Scientist: The target, a histidine kinase from Alteromonadaceae or one domain of it, is: MQQQQSITKLVHDARAPLNQISMQAELIKMMVEQNAPLDKIQQTAAKIIQNCQKCSEELSKISEQARK

The starting antibody Fv, numbered sequentially along each chain, is: VH: QVQLLESGGKLVKPGGSLRLSCAASGFTFSEYNMIWIRQAPGKGLEWISYIFPIPDAEIYADSLMGRFTISRDNAKNSLYLQMNSLRTEDTAVYYCARTDSPNDDDEGSDSYKFHWGQGTLVTVSS VL: DIVMTQSPLSLPVTPGEPASISCRSSQSLLNLQGNNGLEWYLQKPGQSPQLLIYLASNRASGVPDRFSGSGSGTDFTLKISRVEAEDAGVYYCMQNLTFRLTFGGGTKVEIK

Modelled complex:
Amino acid sequence: MQQQQSITKLVHDARAPLNQISMQAELIKMMVEQNAPLDKIQQTAAKIIQNCQKCSEELSKISEQARK
Amino acid sequence: QVQLLESGGKLVKPGGSLRLSCAASGFTFSEYNMIWIRQAPGKGLEWISYIFPIPDAEIYADSLMGRFTISRDNAKNSLYLQMNSLRTEDTAVYYCARTDSPNDDDEGSDSYKFHWGQGTLVTVSS
Amino acid sequence: DIVMTQSPLSLPVTPGEPASISCRSSQSLLNLQGNNGLEWYLQKPGQSPQLLIYLASNRASGVPDRFSGSGSGTDFTLKISRVEAEDAGVYYCMQNLTFRLTFGGGTKVEIK
């Protein structure tokens, strides 16, 4: 069955943006500690939102495959 | 081929200033995170600063905050480290480094393999 | 900061014999992809650090298969199955789980 190979790849693809979100949150913490300009912090938060959307897209592929 | 060449290291007096350069070639410089790392003579490695193209941001090691400034010039494919209020403890070989993958790469964070320059020696002494 | 502790500090070895270097971190290096943000470097005298192992166990391109990395979480090991003269130098572990990079104190491998 092709399903298990596809699921393993789909889970990996979803975890990549999840890990990026975690690292970008840590970057925000460091920028706040170091009094970085607020617009740079806002840009990093925007990247987090972008990676949340990417993660949601990857999770949707898993949901679609499970319905088959 | 990825090449990173540091320059500008020299002998300076305590309290002085110095700007280091890192000339980059063999890759699209503007897409990569860049890093400065130093090594005092006979000592281990110490991270100094990280600069990101997206967001346009930089972070520093706590011990260096306020004295060093990392910057980049994408038109010149160059990374810089401005060092002010130099102390004898800043004596070190300074390395620039590039992350293995572009800042926005789909491979994710699993590709953290650094490419190192050859280093430039800064000596802070009276 | 994540503290990286290496042992031993100095490791004299006879050519052809195995060597083993330990690295421990103050917290887990396991990332959200299930990989450990741990690298091993060799620095030969007068040279910049040379990457040997990334993600705890993957050999970098061009690194001989006598080098192997293992471990997960907080306890990691670099092994050299048959030490050669060119392997002399200082070995460092480094964590890149966070952007606040930290290094072990180094292990000096000397060929007897």

Where do they meet?

Colleague: On a helical surface, with target M23, L27 and M30 forming a hydrophobic middle. VL reaches toward target R15 and N19, and VH toward K40 and K47. All structures and outcomes here are computed, with nothing measured in the lab.

Scientist: What does VH E107D do? The glutamate, in CDR-H3, has no lasting target contact.

Colleague: It is predicted to be harmless. The shorter aspartate keeps the charge and also stays unengaged.

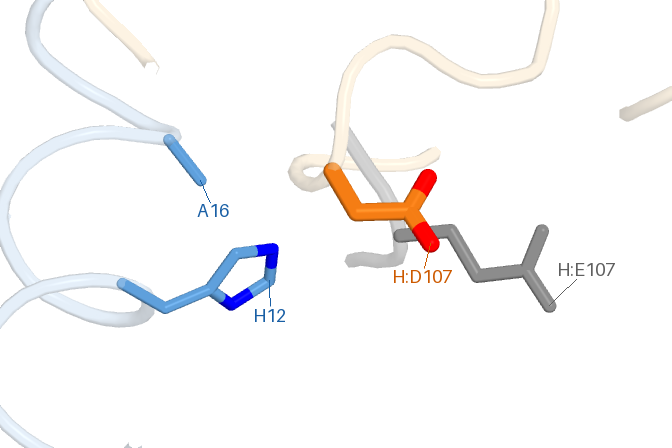
VH E107D near target H12 and A16, with the old side chain gray, the new one orange and target residues blue. These views use one predicted model apiece and draw its polar contacts as dashes; some don't hold up in repeat predictions, and the text doesn't count them.

Scientist: And VH N103L + VL F99S + VL R100S? N103 makes no steady contact. In CDR-L3, F99 rests against target M23 and L27, while R100 touches M30 and forms a salt bridge with E33.

Colleague: This variant is a poorer predicted binder. S100 still meets M30, but the salt bridge is gone, and neither S99 nor L103 engages. The serines probably give up too much, though their costs can't be separated.

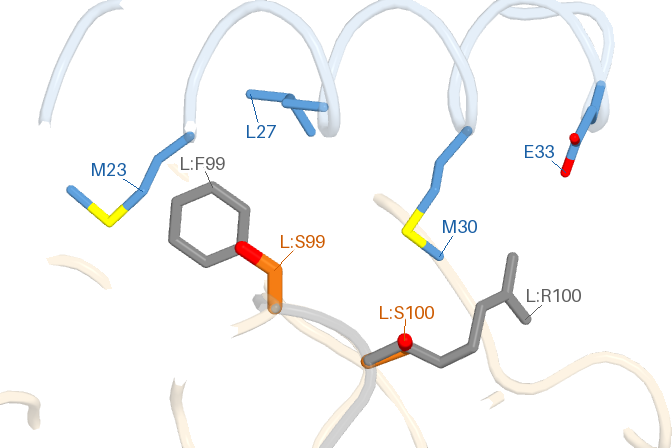
VL F99S and R100S with target M23, L27, M30 and E33.

Scientist: VL L97 only grazes target M23. How does L97S fare?

Colleague: The calculation is indifferent. Serine grazes M23 too, suggesting the leucine's bulk contributes little.

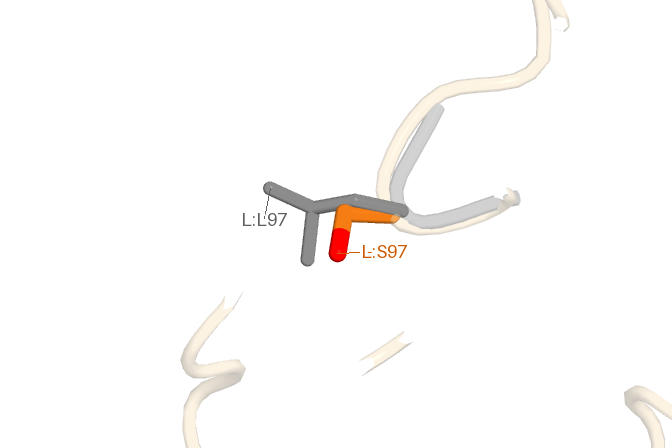
VL L97S, with no target residue close enough to show.

Scientist: What about VL N31F, in CDR-L1, where asparagine lies against target N19?

Colleague: It is predicted to be harmful. Phenylalanine still touches N19, so the contacts don't explain it. A large nonpolar ring may suit that polar neighbor poorly.

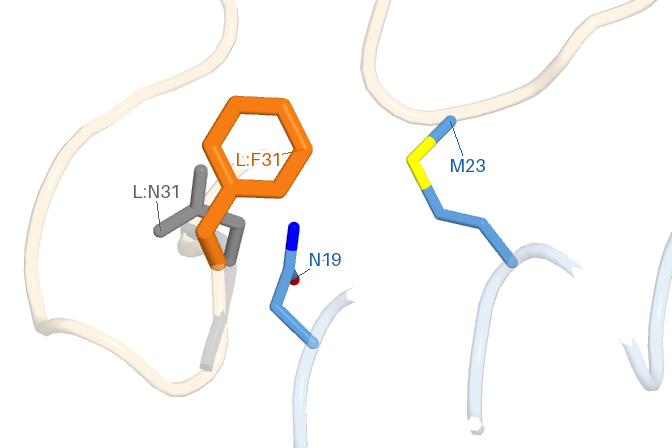
VL N31F with target N19 and M23.

Scientist: VH Y112F removes a hydroxyl from a residue with no steady contact. Does that matter?

Colleague: The prediction hardly moves, although the ring now meets target M23. The starting sequence remains the working design.

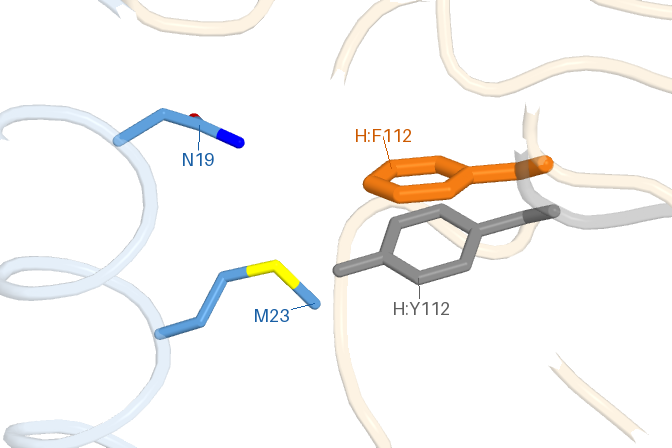
VH Y112F with target N19 and M23.

Scientist: What if VL F99, against target M23 and L27, changes alone, as F99L?

Colleague: That is a better predicted binder and becomes the working design. Leucine keeps both contacts, reaches target E26 and hydrogen-bonds to it through the backbone, though VL L32 loses its backbone bond to target N19. A smaller hydrophobic side chain plausibly lets the loop settle closer.

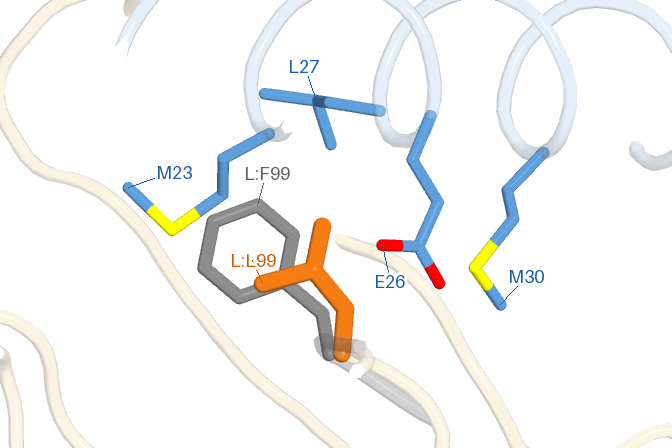
VL F99L with target M23, E26, L27 and M30.

Scientist: VL L97 now brushes target E26. What does L97R do?

Colleague: It is predicted to be neutral and isn't kept. Arginine skims target S22 and M23. VL L32 and Q33 gain hydrogen bonds to target N19, without evident benefit.

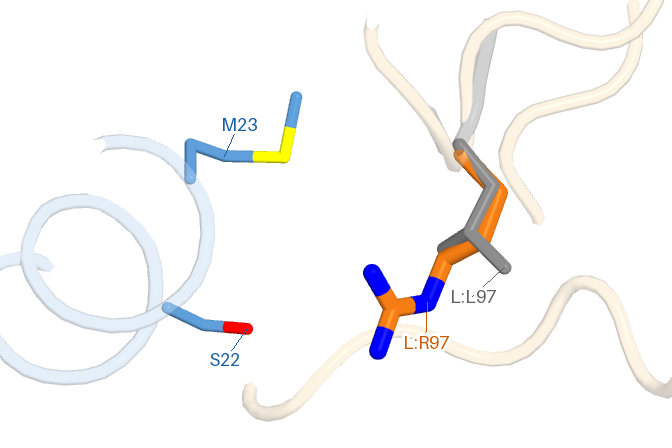
VL L97R with target S22 and M23.

Scientist: Take VH F52N + E58N + I59L, in CDR-H2. F52 touches target L27, E58 pairs with K40, and I59 covers L27 and M30.

Colleague: The calculation strongly disfavors it and cannot place the antibody reliably. Losing a ring and a charge while reshaping a hydrophobic contact could explain that, but no single substitution can be blamed.

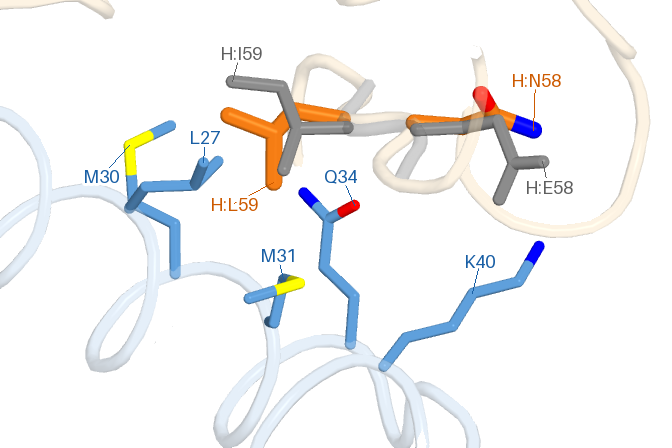
VH I59L and E58N with target L27, M30, M31, Q34 and K40.

Scientist: And VH I59L + VH G108S + VL T98Y? Besides I59's contacts with target L27 and M30, G108 brushes A16 and T98 brushes E26.

Colleague: It is a much poorer predicted binder, with no trustworthy arrangement to inspect. Tyrosine might crowd the interface, or serine restrict a flexible loop, but these are guesses.

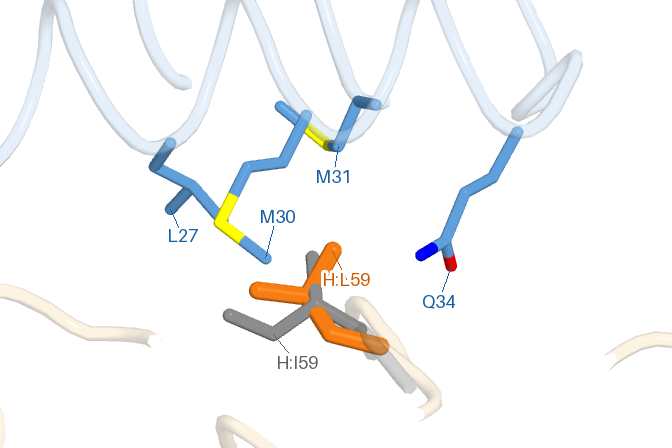
VH I59L with target L27, M30, M31 and Q34.

Scientist: What about VH K113L? The lysine has no stable target contact.

Colleague: It is predicted to be harmless but isn't adopted. Leucine stays unengaged too. Elsewhere, VH P55 and A57 meet target L27 and VH D56 forms a salt bridge with K40, to no apparent advantage.

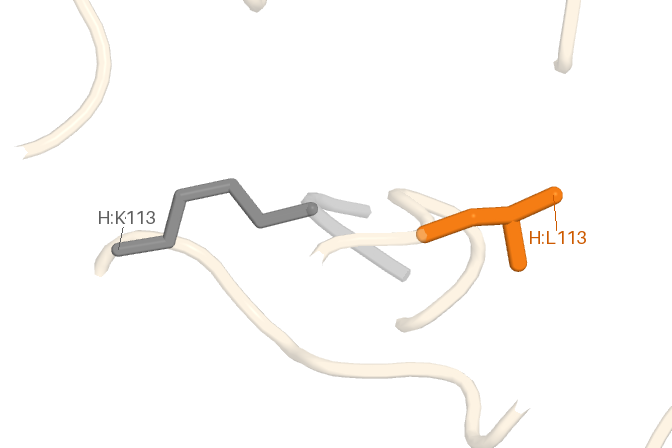
VH K113L, with the old binder overlaid on the new pose and no target residue close enough to show.

Scientist: Consider VL L32H + L99D + R100F. L32 touches target L18 and N19, L99 spans M23, E26 and L27, and R100 meets M30 and E33.

Colleague: This is predicted to be very harmful, and the binding geometry becomes uncertain. Aspartate would put negative charge beside E26 and hydrophobic residues, while phenylalanine cannot form the salt bridge. Either could contribute, as could the histidine.

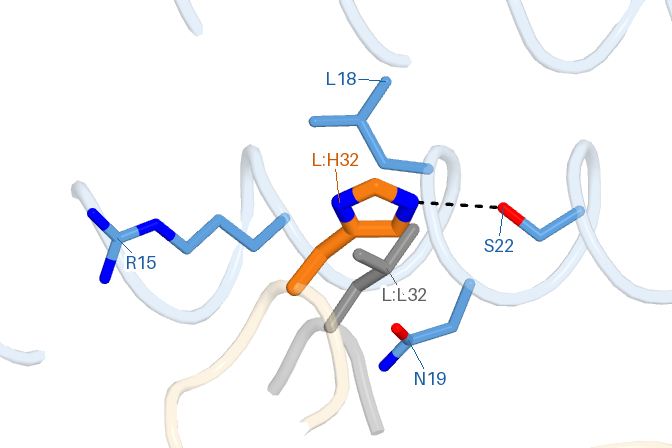
VL L32H with target R15, L18, N19 and S22.

Scientist: Does VH E107D behave differently with VL L99 present? E107 still lacks a steady partner.

Colleague: Predicted binding is again about the same. Aspartate finds no partner either, and the working design stands.

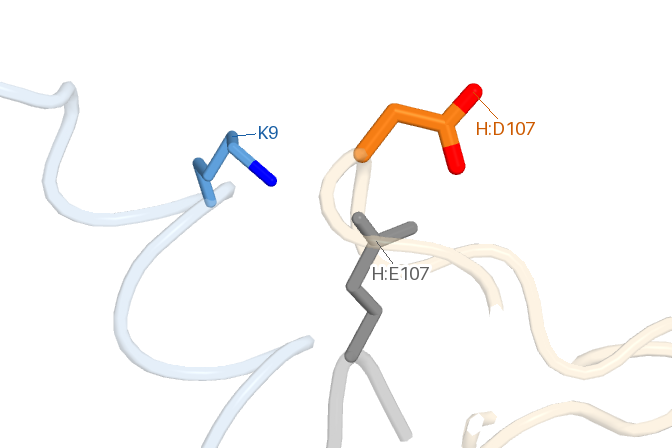
VH E107D near target K9, with the old binder overlaid on the new pose.

Scientist: How about VH D110G + VL T98I + VL R100P? D110 has no regular contact, T98 grazes target E26, and R100 engages M30 and E33.

Colleague: It is heavily disfavored by the calculation, leaving no dependable pose. Proline removes the charge and may distort CDR-L3, though its effect isn't isolated.

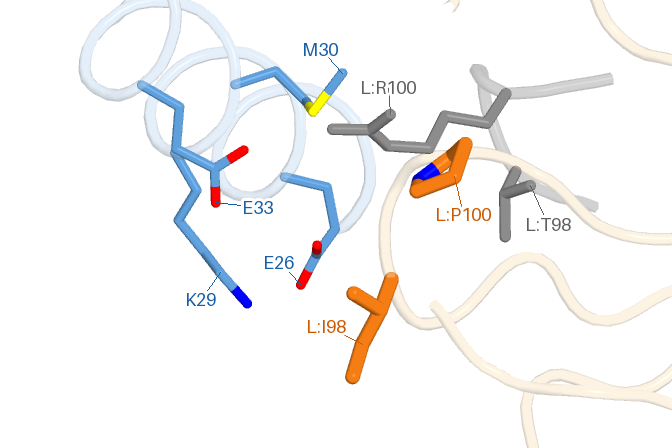
VL R100P and T98I with target E26, K29, M30 and E33.

Scientist: What does VH I59L do alone, replacing the isoleucine against target L27 and M30?

Colleague: It gives a poorer predicted binder. Leucine keeps both contacts, and others appear, including VL L99 with target M30, so lost contacts don't explain it. Isoleucine's branching near the backbone may fit better. The drop is smaller than in either combination containing I59L, so the accompanying substitutions probably added harm.

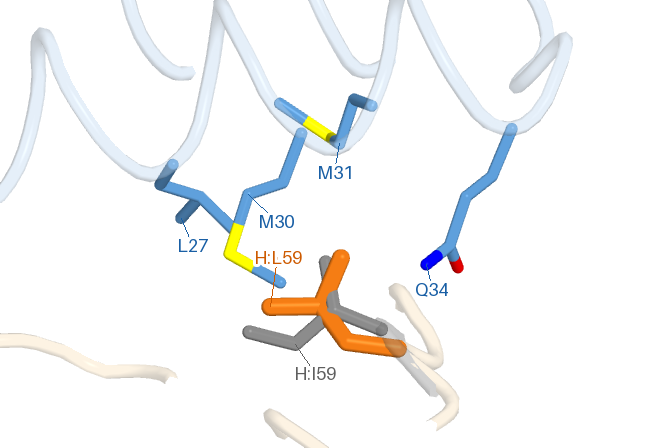
VH I59L with target L27, M30, M31 and Q34.

Scientist: And VH N33E + VH P55A + VL G37S? Only P55 has steady contacts, with target Q43 and T44.

Colleague: Together they are predicted to be harmless and aren't retained. A55 touches target K40 and Q43, and VH I54 picks up Q43, while the other two remain unengaged. This edge seems adaptable.

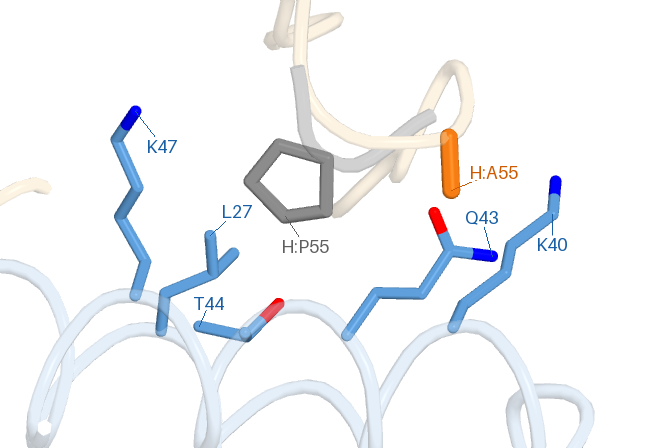
VH P55A with target L27, K40, Q43, T44 and K47.

Scientist: VH D110F puts a ring where aspartate makes no lasting contact. What happens?

Colleague: Predicted binding is essentially unchanged. Phenylalanine reaches target M23, but as with VH Y112F, touching it from CDR-H3 seems to add little.

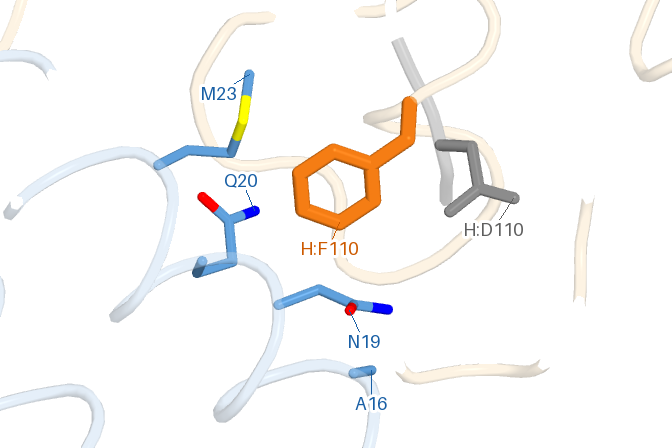
VH D110F with target A16, N19, Q20 and M23.

Scientist: What about VL G34L + L97R + T98S? G34 has no steady contact, and the other two brush target E26.

Colleague: The variant is favored by the calculation and becomes the working design. L34 lies against target R15, S98 hydrogen-bonds to E26, and R97 skims S22, M23 and E26. VL L32 gains backbone bonds to target R15 and N19 and touches S22, while VL Q33 loses a bond to target H12. L97R alone was neutral, which hints at the other two, but the credit can't be divided.

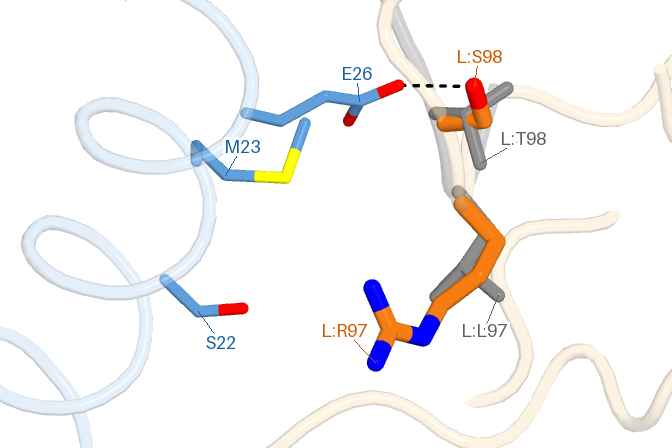
VL L97R and T98S with target S22, M23 and E26.

Scientist: Which design is best overall?

Colleague: That one, carrying VL G34L + L97R + T98S + F99L with VH unchanged. It is a far better predicted binder than the start, though its modelled interface is only moderately confident.

Its sequence is: VH: QVQLLESGGKLVKPGGSLRLSCAASGFTFSEYNMIWIRQAPGKGLEWISYIFPIPDAEIYADSLMGRFTISRDNAKNSLYLQMNSLRTEDTAVYYCARTDSPNDDDEGSDSYKFHWGQGTLVTVSS VL: DIVMTQSPLSLPVTPGEPASISCRSSQSLLNLQLNNGLEWYLQKPGQSPQLLIYLASNRASGVPDRFSGSGSGTDFTLKISRVEAEDAGVYYCMQNRSLRLTFGGGTKVEIK

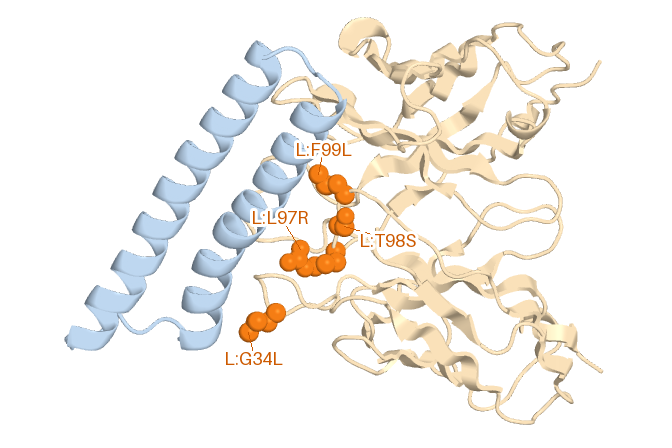
The final complex, with the target pale blue, the binder pale orange and changed side chains as orange spheres.

Scientist: So what does this target want?

Colleague: The predictions favor well-fitting hydrophobic side chains over target M23, L27 and M30: leucine at VL 99, isoleucine at VH 59 and the retained VH F52. Around them, the best model pairs opposite charges, VL R100 with target E33, VH E58 with K40 and VH D104 with K47, though none is tested alone. It also has a small hydrogen-bonding residue at VL 98 for target E26, and leucines at VL 32 and 34 along the stretch around target R15 and N19.

The predictions argue against phenylalanine at VL 31, leucine at VH 59, and combinations that make VL 99 polar or remove VL R100. The single substitutions tried in CDR-H3 bring no predicted gain, even when they add a contact.